User: What is the target, and where is the site?

Advisor: It is malonate decarboxylase acyl carrier protein. The site spans helices, neighbouring loops and a little strand. All structures and binding outcomes here are computational predictions, not measurements.

User: The target sequence is: MEHLTFDYSAQRAVNARAHVGVVGSGDLEVLLTPNDKMTAHVIVHTSVDGYGHIWKSVLDRFFTRYDGAVQIEINDFGATPGVVALRLAEAVEAQQAAQADGATNKGGDQ

The starting antibody Fv is: VH: EVQLVQSGAEVKKPGSSVKVSCKASGGTFSYSEISWVRQAPGQGLEWMGVILPFLGLTNYAQKFQGRVTITADESTSTAYMELSSLRSEDTAVYYCARESLRGIYFQYWGQGTLVTVSS VL: NFMLTQPHSVSESPGKTVTISCTRSSGSIGSKGLQWYQQRPGSAPTTVIYEANKRPSGVPDRFSGSIDSSSNSASLTISGLKTEDEADYYCQSREGISLHYVFGGGTKLTVL

Backbone model:
């Protein structure tokens, strides 16, 4: 199993966590949590060694669109970039729904 | 359920370019990898390149690097393959194929587009 | 950079069993990214085996696949051959996160 780390700048605080996917053949698990620093930190644990440059390409492209200050932990068992992109999008949607629900409750007097 | 419908046959002169479209219906176009695979007459399958539309992420076989450009339009669920500097050896059927989200294989294939390069 | 080598043609009688080989030139052949496609004349390919030994829904169980690490090869086995199995067969390699595919040269199966 290979371990990779990546860092990106961030511009927006994130106040909710998300957990999507399962550890299984051809799939991955994503844990997204808030980061106290205005950065994004990504940890990848993968069972498919030697493709760190492709992980970088996928994540570089993802973070041109995403600016949240997060820690993302990925446990991968042979997912394709398409499945990686899908699980990352699902994690972001889940996090945004959780944060919006909290903000909607707090902002109900606007 | 999922269908991939390609643009019609084309006849081209050497040195020109061709752009083949592949319109997807159904499903999750943005997260689905779309590959282009060609087959010259009497020959085998040859992978040309891939795009992941959500990220605009592409990769090309070394043989086609510099001549092929693969793009996607998420709003129309359409992938495109453009091959430039055409030669007679580029005469082939060009297929688009969509990677499965469950397992590693081309689950869906377009009907193929014949491109003929002749003077 | 590696190649997948297949025999150019194989033949066998209806009801018998045929095996088509796919040998990888460098690096170890892996089960997770090894597929087999069937192509009849004038048609797009269809998948008969993925991840070395799994069948998509609708593929008969007389199609099976295996890996032999000692010869660095994969095999497609078709038992109970039918005349409709006469087609071209391609192996293909891709591993997980990689954005690269390699096809074998193809094997023409004739059912005599």
């Amino acid at each position: 199993m290979e371990h990779l780390t990546f860092d990106y700048s961030a511009q927006r605080a994130v106040n909710a966590r998300a957990h999507v996917g399962v550890v299984g053949s051809g799939d991955l698990e994503v844990l997204l949590t808030p980061n106290d620093k205005m950065t994004a930190h990504v940890i990848v644990h993968t069972s498919v060694d030697g493709y760190g440059h492709i992980w970088k390409s996928v994540l570089d492209r993802f973070f041109t669109r995403y600016d949240g200050a997060v820690q993302i932990e990925i446990n991968d068992f042979g997912a394709t970039p398409g499945v990686v992109a899908l699980r990352l999008a699902e994690a972001v949607e889940a996090q945004q729904a959780a944060q919006a629900d909290g903000a909607t409750n707090k902002g109900g007097d606007q | 359920e999922v269908q991939l419908v390609q643009s019609g046959a084309e006849v081209k002169k050497p040195g020109s370019s061709v752009k083949v479209s592949c319109k997807a219906s159904g499903g999750t176009f943005s997260y689905s990898e779309i590959s282009w695979v060609r087959q010259a007459p009497g020959q085998g399958l040859e992978w040309m390149g891939v795009i992941l539309p959500f990220l605009g992420l592409t990769n090309y076989a070394q043989k086609f690097q510099g001549r092929v450009t693969i793009t996607a339009d998420e709003s129309t669920s359409t992938a495109y393959m453009e091959l430039s500097s055409l030669r007679s050896e580029d005469t082939a059927v060009y297929y688009c194929a969509r990677e499965s989200l469950r397992g590693i294989y081309f689950q869906y294939w377009g009907q193929g587009t014949l491109v003929t390069v002749s003077s | 950079n590696f190649m997948l080598t297949q025999p150019h043609s194989v033949s066998e009688s209806p009801g018998k069993t045929v095996t088509i080989s796919c040998t990888r030139s460098s690096g170890s052949i892996g089960s997770k990214g090894l597929q087999w496609y069937q192509q009849r004349p004038g048609s797009a390919p269809t998948t008969v085996i993925y991840e070395a030994n799994k069948r998509p829904s609708g593929v008969p169980d007389r199609f099976s696949g295996s890996i032999d690490s000692s010869s660095n090869s994969a095999s497609l086995t078709i038992s109970g051959l039918k005349t409709e199995d006469e087609a071209d067969y391609y192996c293909q390699s891709r591993e997980g996160i990689s954005l690269h595919y390699v096809f074998g040269g193809g094997t023409k199966l004739t059912v005599l």

How are residues named?

Advisor: H: and L: mark the binder's heavy and light chains; target residues have no prefix. Numbering is sequential along each chain, not an antibody scheme. Each round mutates the parent, the best design so far, and only improvements are carried forward.

User: What do H:Y31W and L:G96S do? H:Tyr31 rests against Ala85, Leu86 and Ala89; L:Gly96 skims Gly78 through Pro81.

Advisor: Computed binding goes down sharply. No reliable pose emerges; either larger residue might crowd the interface.

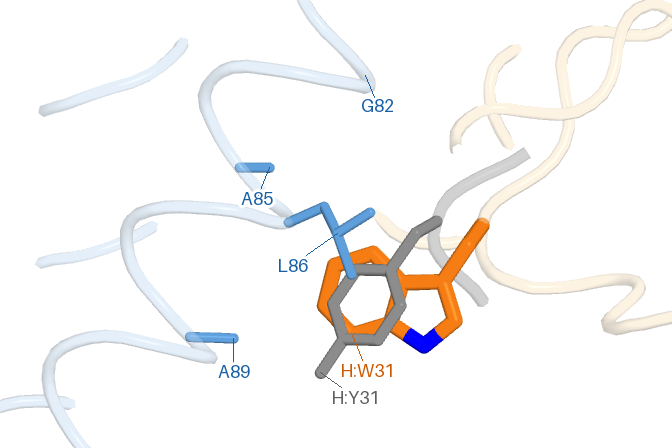
H:Y31W, with the old side chain gray, the new orange, and target Gly82, Ala85, Leu86 and Ala89 blue. Only one of the repeated predictions is pictured each time, with dashes for its possible hydrogen bonds; the description keeps to bonds found in a majority of the models.

User: And H:F54I with H:L101I? H:Phe54 contacts Ala85 and hydrogen-bonds to Arg65 through its backbone; H:Leu101 grazes Gly82, Val83 and Leu86.

Advisor: Computed binding goes up, making this the parent. Both isoleucines touch the target only lightly, but H:Leu55 gains packing against Ala85, and L:Glu95 against Tyr51. The pair may let other residues settle better.

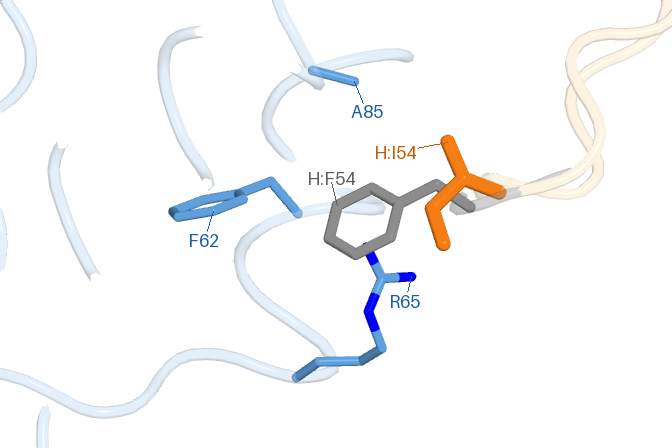
H:F54I beside target Phe62, Arg65 and Ala85.

User: What about H:L55E with H:E99L? H:Leu55 nestles against Val58, Arg61 and Ala85, its backbone bonding to Arg61; H:Glu99 brushes Thr80.

Advisor: There is a large drop in computed binding. H:Glu55 keeps only packing against Arg61, while H:Leu99 still brushes Thr80. L:Arg94 gains a hydrogen bond to Gly78, but L:Leu99 loses Ile54. A charge probably suits the hydrophobic Val58 and Ala85 patch poorly, though either mutation could contribute.

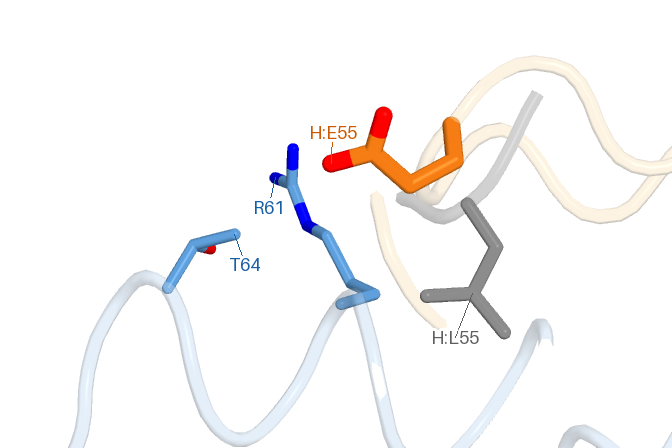
H:L55E near target Arg61 and Thr64, with the parent overlaid on the new pose.

User: H:Tyr31 lies on Ala85, Leu86 and Ala89, and H:Leu57 on Val58. How do H:Y31F and H:L57E fare?

Advisor: Computed binding falls steeply. Without a dependable pose the cause is uncertain: perhaps the missing hydroxyl, perhaps a charge beside Val58.

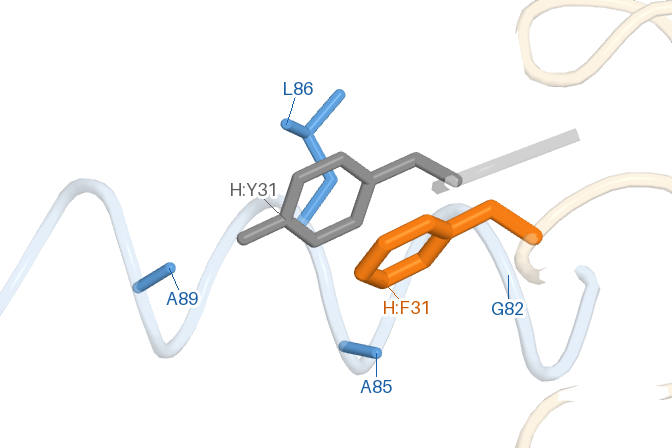
H:Y31F with target Gly82, Ala85, Leu86 and Ala89.

User: And H:E33D with L:G96K? H:Glu33 hydrogen-bonds to Gly82's backbone, while L:Gly96 skims Gly78 through Pro81.

Advisor: They send computed binding far down, leaving no trustworthy pose. Aspartate may be too short to reach Gly82, and lysine too bulky beside the loop.

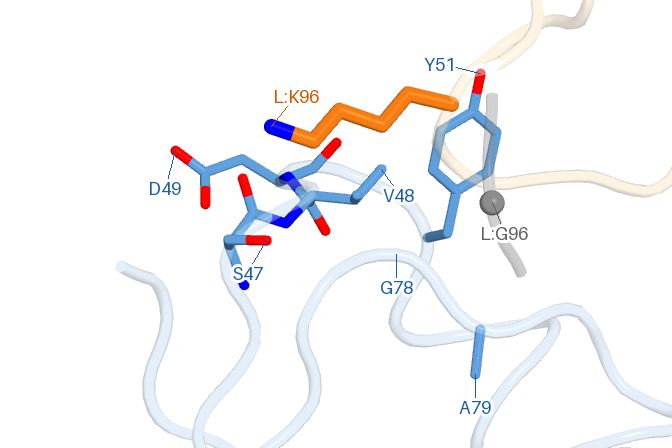
L:G96K overlaid on the parent's pose, near target Asp49, Tyr51, Gly78 and Ala79.

User: In CDR-H2, H:Leu52 covers Pro81 and Gly82, and H:Leu55 meets Val58, Arg61 and Ala85. What follows from H:L52D and H:L55I?

Advisor: Computed binding goes down heavily. The complex cannot be placed with confidence. Burying aspartate could be costly, and isoleucine's earlier branch could fit the helices poorly.

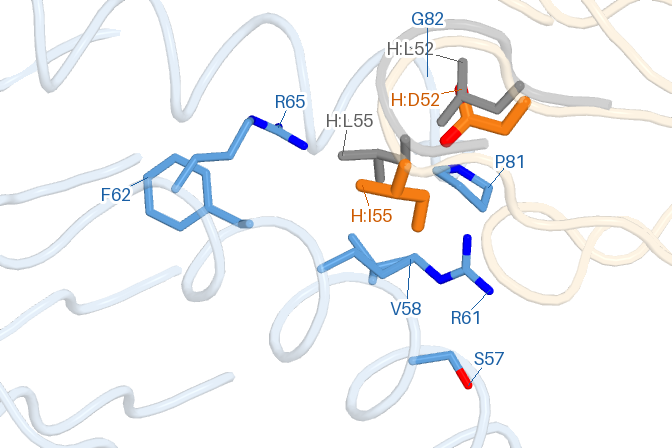
H:L52D and H:L55I overlaid on the parent's pose, near target Val58, Arg61, Pro81 and Gly82.

User: What of H:E33T with H:G56D? H:Glu33 bonds to Gly82, and H:Gly56's backbone to Arg61.

Advisor: Computed binding ends up much lower. H:Thr33 has no lasting contact, and H:Asp56 merely grazes Arg61. Losing the hydrogen bonds plausibly explains it; an acid near arginine does not guarantee a salt bridge.

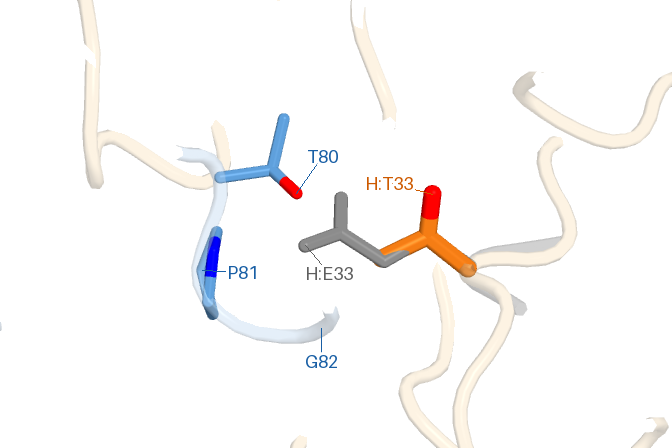
H:E33T beside target Thr80, Pro81 and Gly82.

User: H:Arg102, in CDR-H3, forms a salt bridge with Asp27 but sits near positive Arg87. L:Gly96 skims Gly78 through Pro81. What do H:R102T and L:G96W give?

Advisor: A steep fall in computed binding, with no credible pose. Threonine cannot form the salt bridge, and tryptophan may not fit where glycine does; their effects cannot be separated.

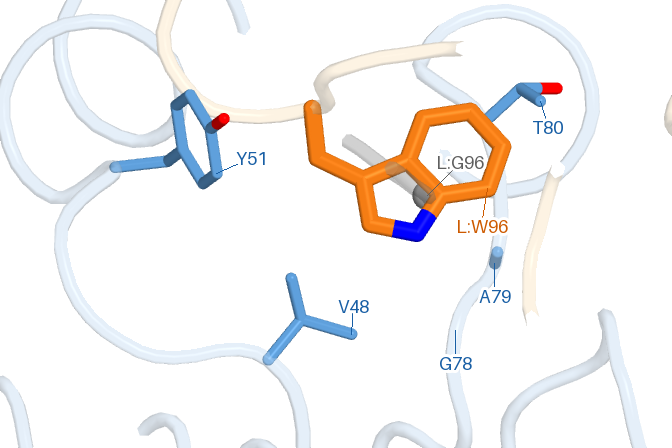
L:G96W overlaid on the parent's pose, near target Tyr51, Gly78, Ala79 and Thr80.

User: And H:L52T with H:L57K? H:Leu52 covers Pro81 and Gly82; H:Leu57 touches Val58.

Advisor: Computed binding drops greatly. H:Thr52 only brushes those partners, and H:Lys57 moves to Pro81. New contacts form elsewhere, but H:Tyr31 loses Ala89, H:Gly56 its Arg61 bond, and L:Arg94 Thr80. The shift suggests the leucines help seat the binder.

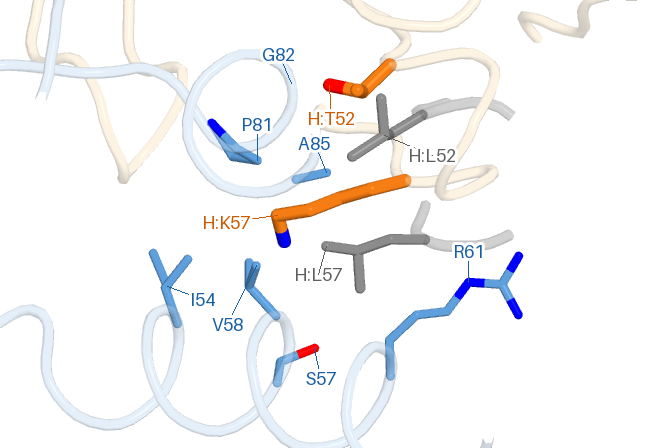
H:L52T and H:L57K among target Val58, Arg61, Pro81 and Gly82.

User: How about H:R102S with L:K32R? H:Arg102 pairs with Asp27, and L:Lys32 leans on Ser25.

Advisor: Computed binding is essentially unchanged, so the parent stays. H:Ser102 grazes Gly26 and Val83, while L:Arg32 adds a hydrogen bond to Ser25. That bond, or reduced repulsion from Arg87, may offset the lost salt bridge.

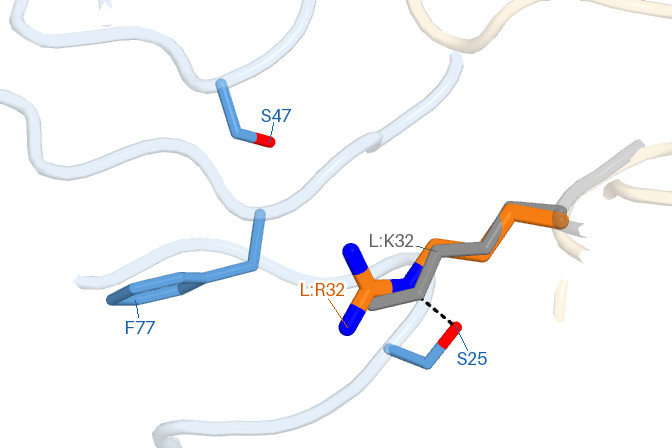
L:K32R with target Ser25, Ser47 and Phe77.

User: What comes of H:E33A with H:G56K? H:Glu33 hydrogen-bonds to Gly82, and H:Gly56's backbone to Arg61.

Advisor: Computed binding goes down by a wide margin. H:Lys56 keeps the backbone bond, but H:Ala33 makes no stable contact and L:Leu99 loses Ile54. The missing Gly82 bond is a likely cause, though the lysine may contribute.

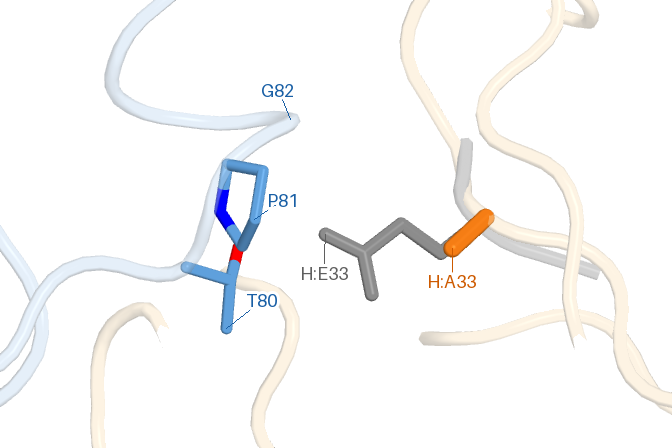
H:E33A beside target Thr80, Pro81 and Gly82.

User: L:Lys32 contacts Ser25, and L:Ser98 contacts Tyr51. What happens with L:K32Y and L:S98V?

Advisor: Computed binding goes a long way down. The pose is too uncertain for contacts to explain why, though both mutations put bulkier, less polar groups beside target loops.

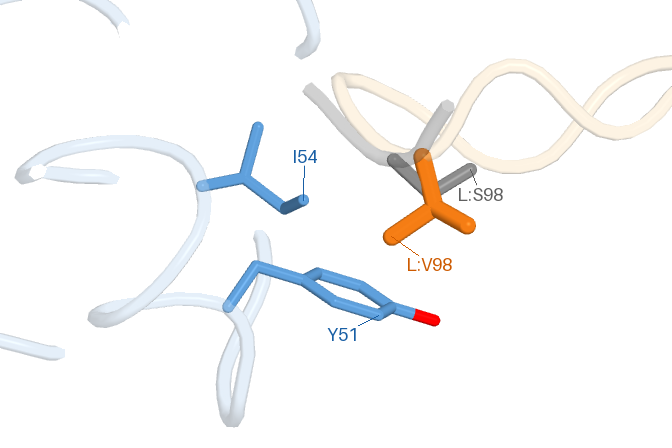
L:S98V with target Tyr51 and Ile54.

User: And H:L55E paired with L:E51Y? H:Leu55 sits against Val58, Arg61 and Ala85; L:Glu51 just reaches Ser25.

Advisor: Computed binding goes down. H:Glu55 keeps its Val58 and Arg61 contacts and forms a salt bridge with Arg65, while L:Tyr51 lies against Ser25 and Gly26. However, the Ala85 packing and H:Gly56's bond to Arg61 disappear. Those losses, with the cost of burying a charge, may outweigh the gains.

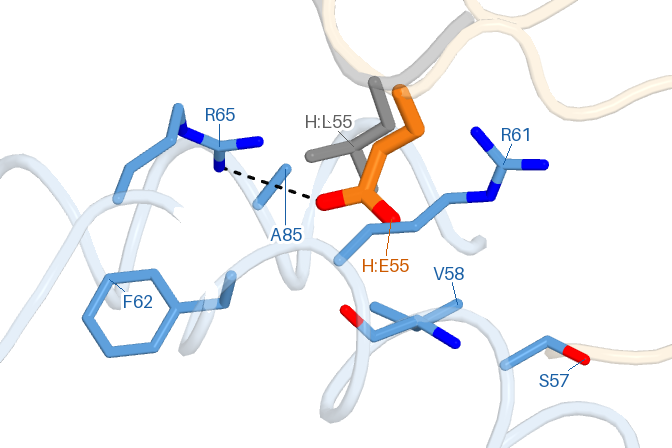
H:L55E among target Val58, Arg61, Arg65 and Ala85.

User: H:Glu33 bonds to Gly82's backbone, and L:Arg94 rests on Thr80. What do H:E33Q and L:R94G do?

Advisor: They take computed binding up, and this becomes the parent. H:Gln33 keeps the bond, while L:Gly94 has no persistent contact. H:Arg102 gains packing against Gly26, and L:Ile97 against Gly78; L:Lys32 loses Ser25, and L:Glu95 loses Tyr51. Glutamine offers glutamate's reach without its charge, which may ease burial, and glycine may let CDR-L3 resettle. Neither can be credited alone.

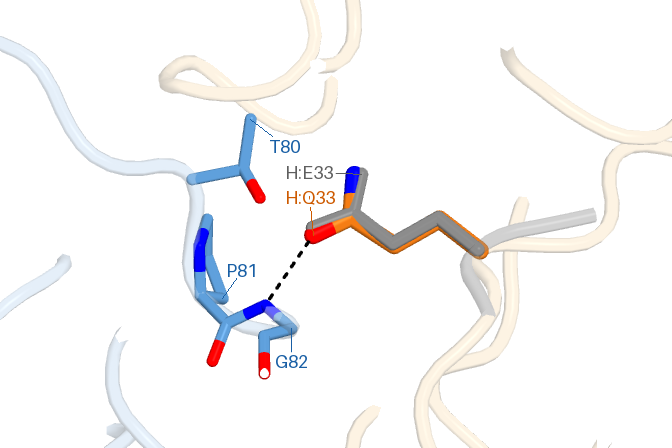
H:E33Q beside target Thr80, Pro81 and Gly82.

User: What about H:R102L with H:G103Y? H:Arg102 touches Gly26 and pairs with Asp27; H:Gly103 brushes Thr80.

Advisor: Computed binding comes down sharply. H:Leu102 only grazes Gly26, H:Tyr103 finds no consistent partner, and H:Ile54 loses a backbone bond to Arg65. An uncompensated loss of the salt bridge, or a loop reshaped by tyrosine, could be responsible.

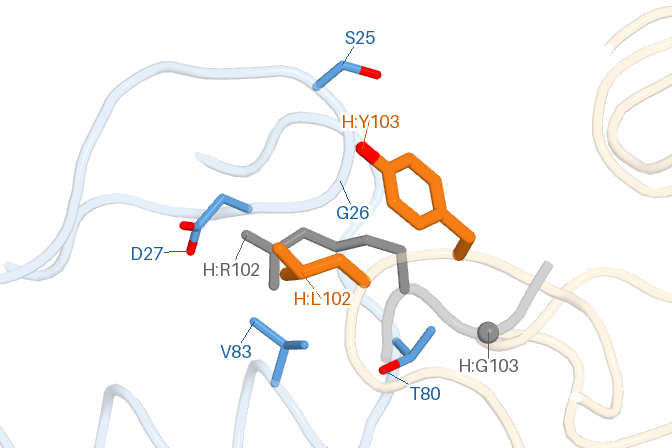
H:R102L and H:G103Y near target Gly26, Asp27, Thr80 and Val83.

User: Which design is best overall?

Advisor: The one carrying H:F54I, H:L101I, H:E33Q and L:R94G. Its computed binding is far above the start's, and its interface is confidently predicted.

Its sequence is: VH: EVQLVQSGAEVKKPGSSVKVSCKASGGTFSYSQISWVRQAPGQGLEWMGVILPILGLTNYAQKFQGRVTITADESTSTAYMELSSLRSEDTAVYYCARESIRGIYFQYWGQGTLVTVSS VL: NFMLTQPHSVSESPGKTVTISCTRSSGSIGSKGLQWYQQRPGSAPTTVIYEANKRPSGVPDRFSGSIDSSSNSASLTISGLKTEDEADYYCQSGEGISLHYVFGGGTKLTVL

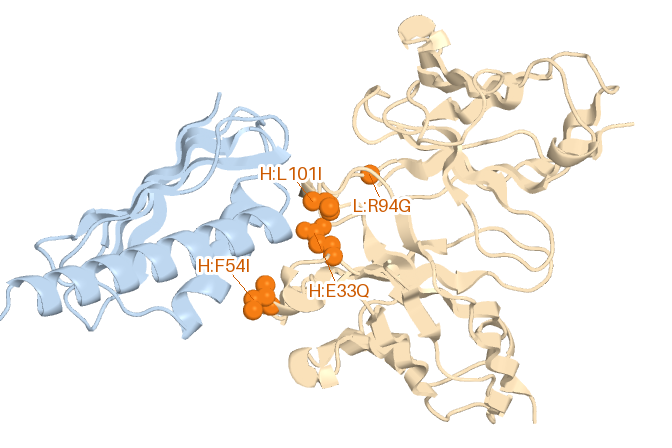
The final complex, target pale blue and binder pale orange, with side chains that differ from the start as orange spheres.

User: So what does this target want from a binder?

Advisor: The predictions favor a hydrophobic CDR-H2: H:Leu52 over Pro81 and Gly82, H:Leu55 against Val58 and Ala85, and H:Leu57 on Val58, with backbone hydrogen bonds to Arg61 and Arg65. They also favor H:Tyr31 on Ala85 and Leu86, and a polar side chain long enough to reach Gly82's backbone, such as H:Gln33. L:Ile97, L:Ser98 and L:Leu99 cover Tyr51, Ile54 and the loop around Thr80. H:Arg102 pairs with Asp27, though serine is tolerated there alongside L:K32R.

They disfavor charges in place of the CDR-H2 leucines, short replacements for H:Gln33, and anything larger than L:Gly96. Because every round pairs two mutations, each single-position preference remains an inference.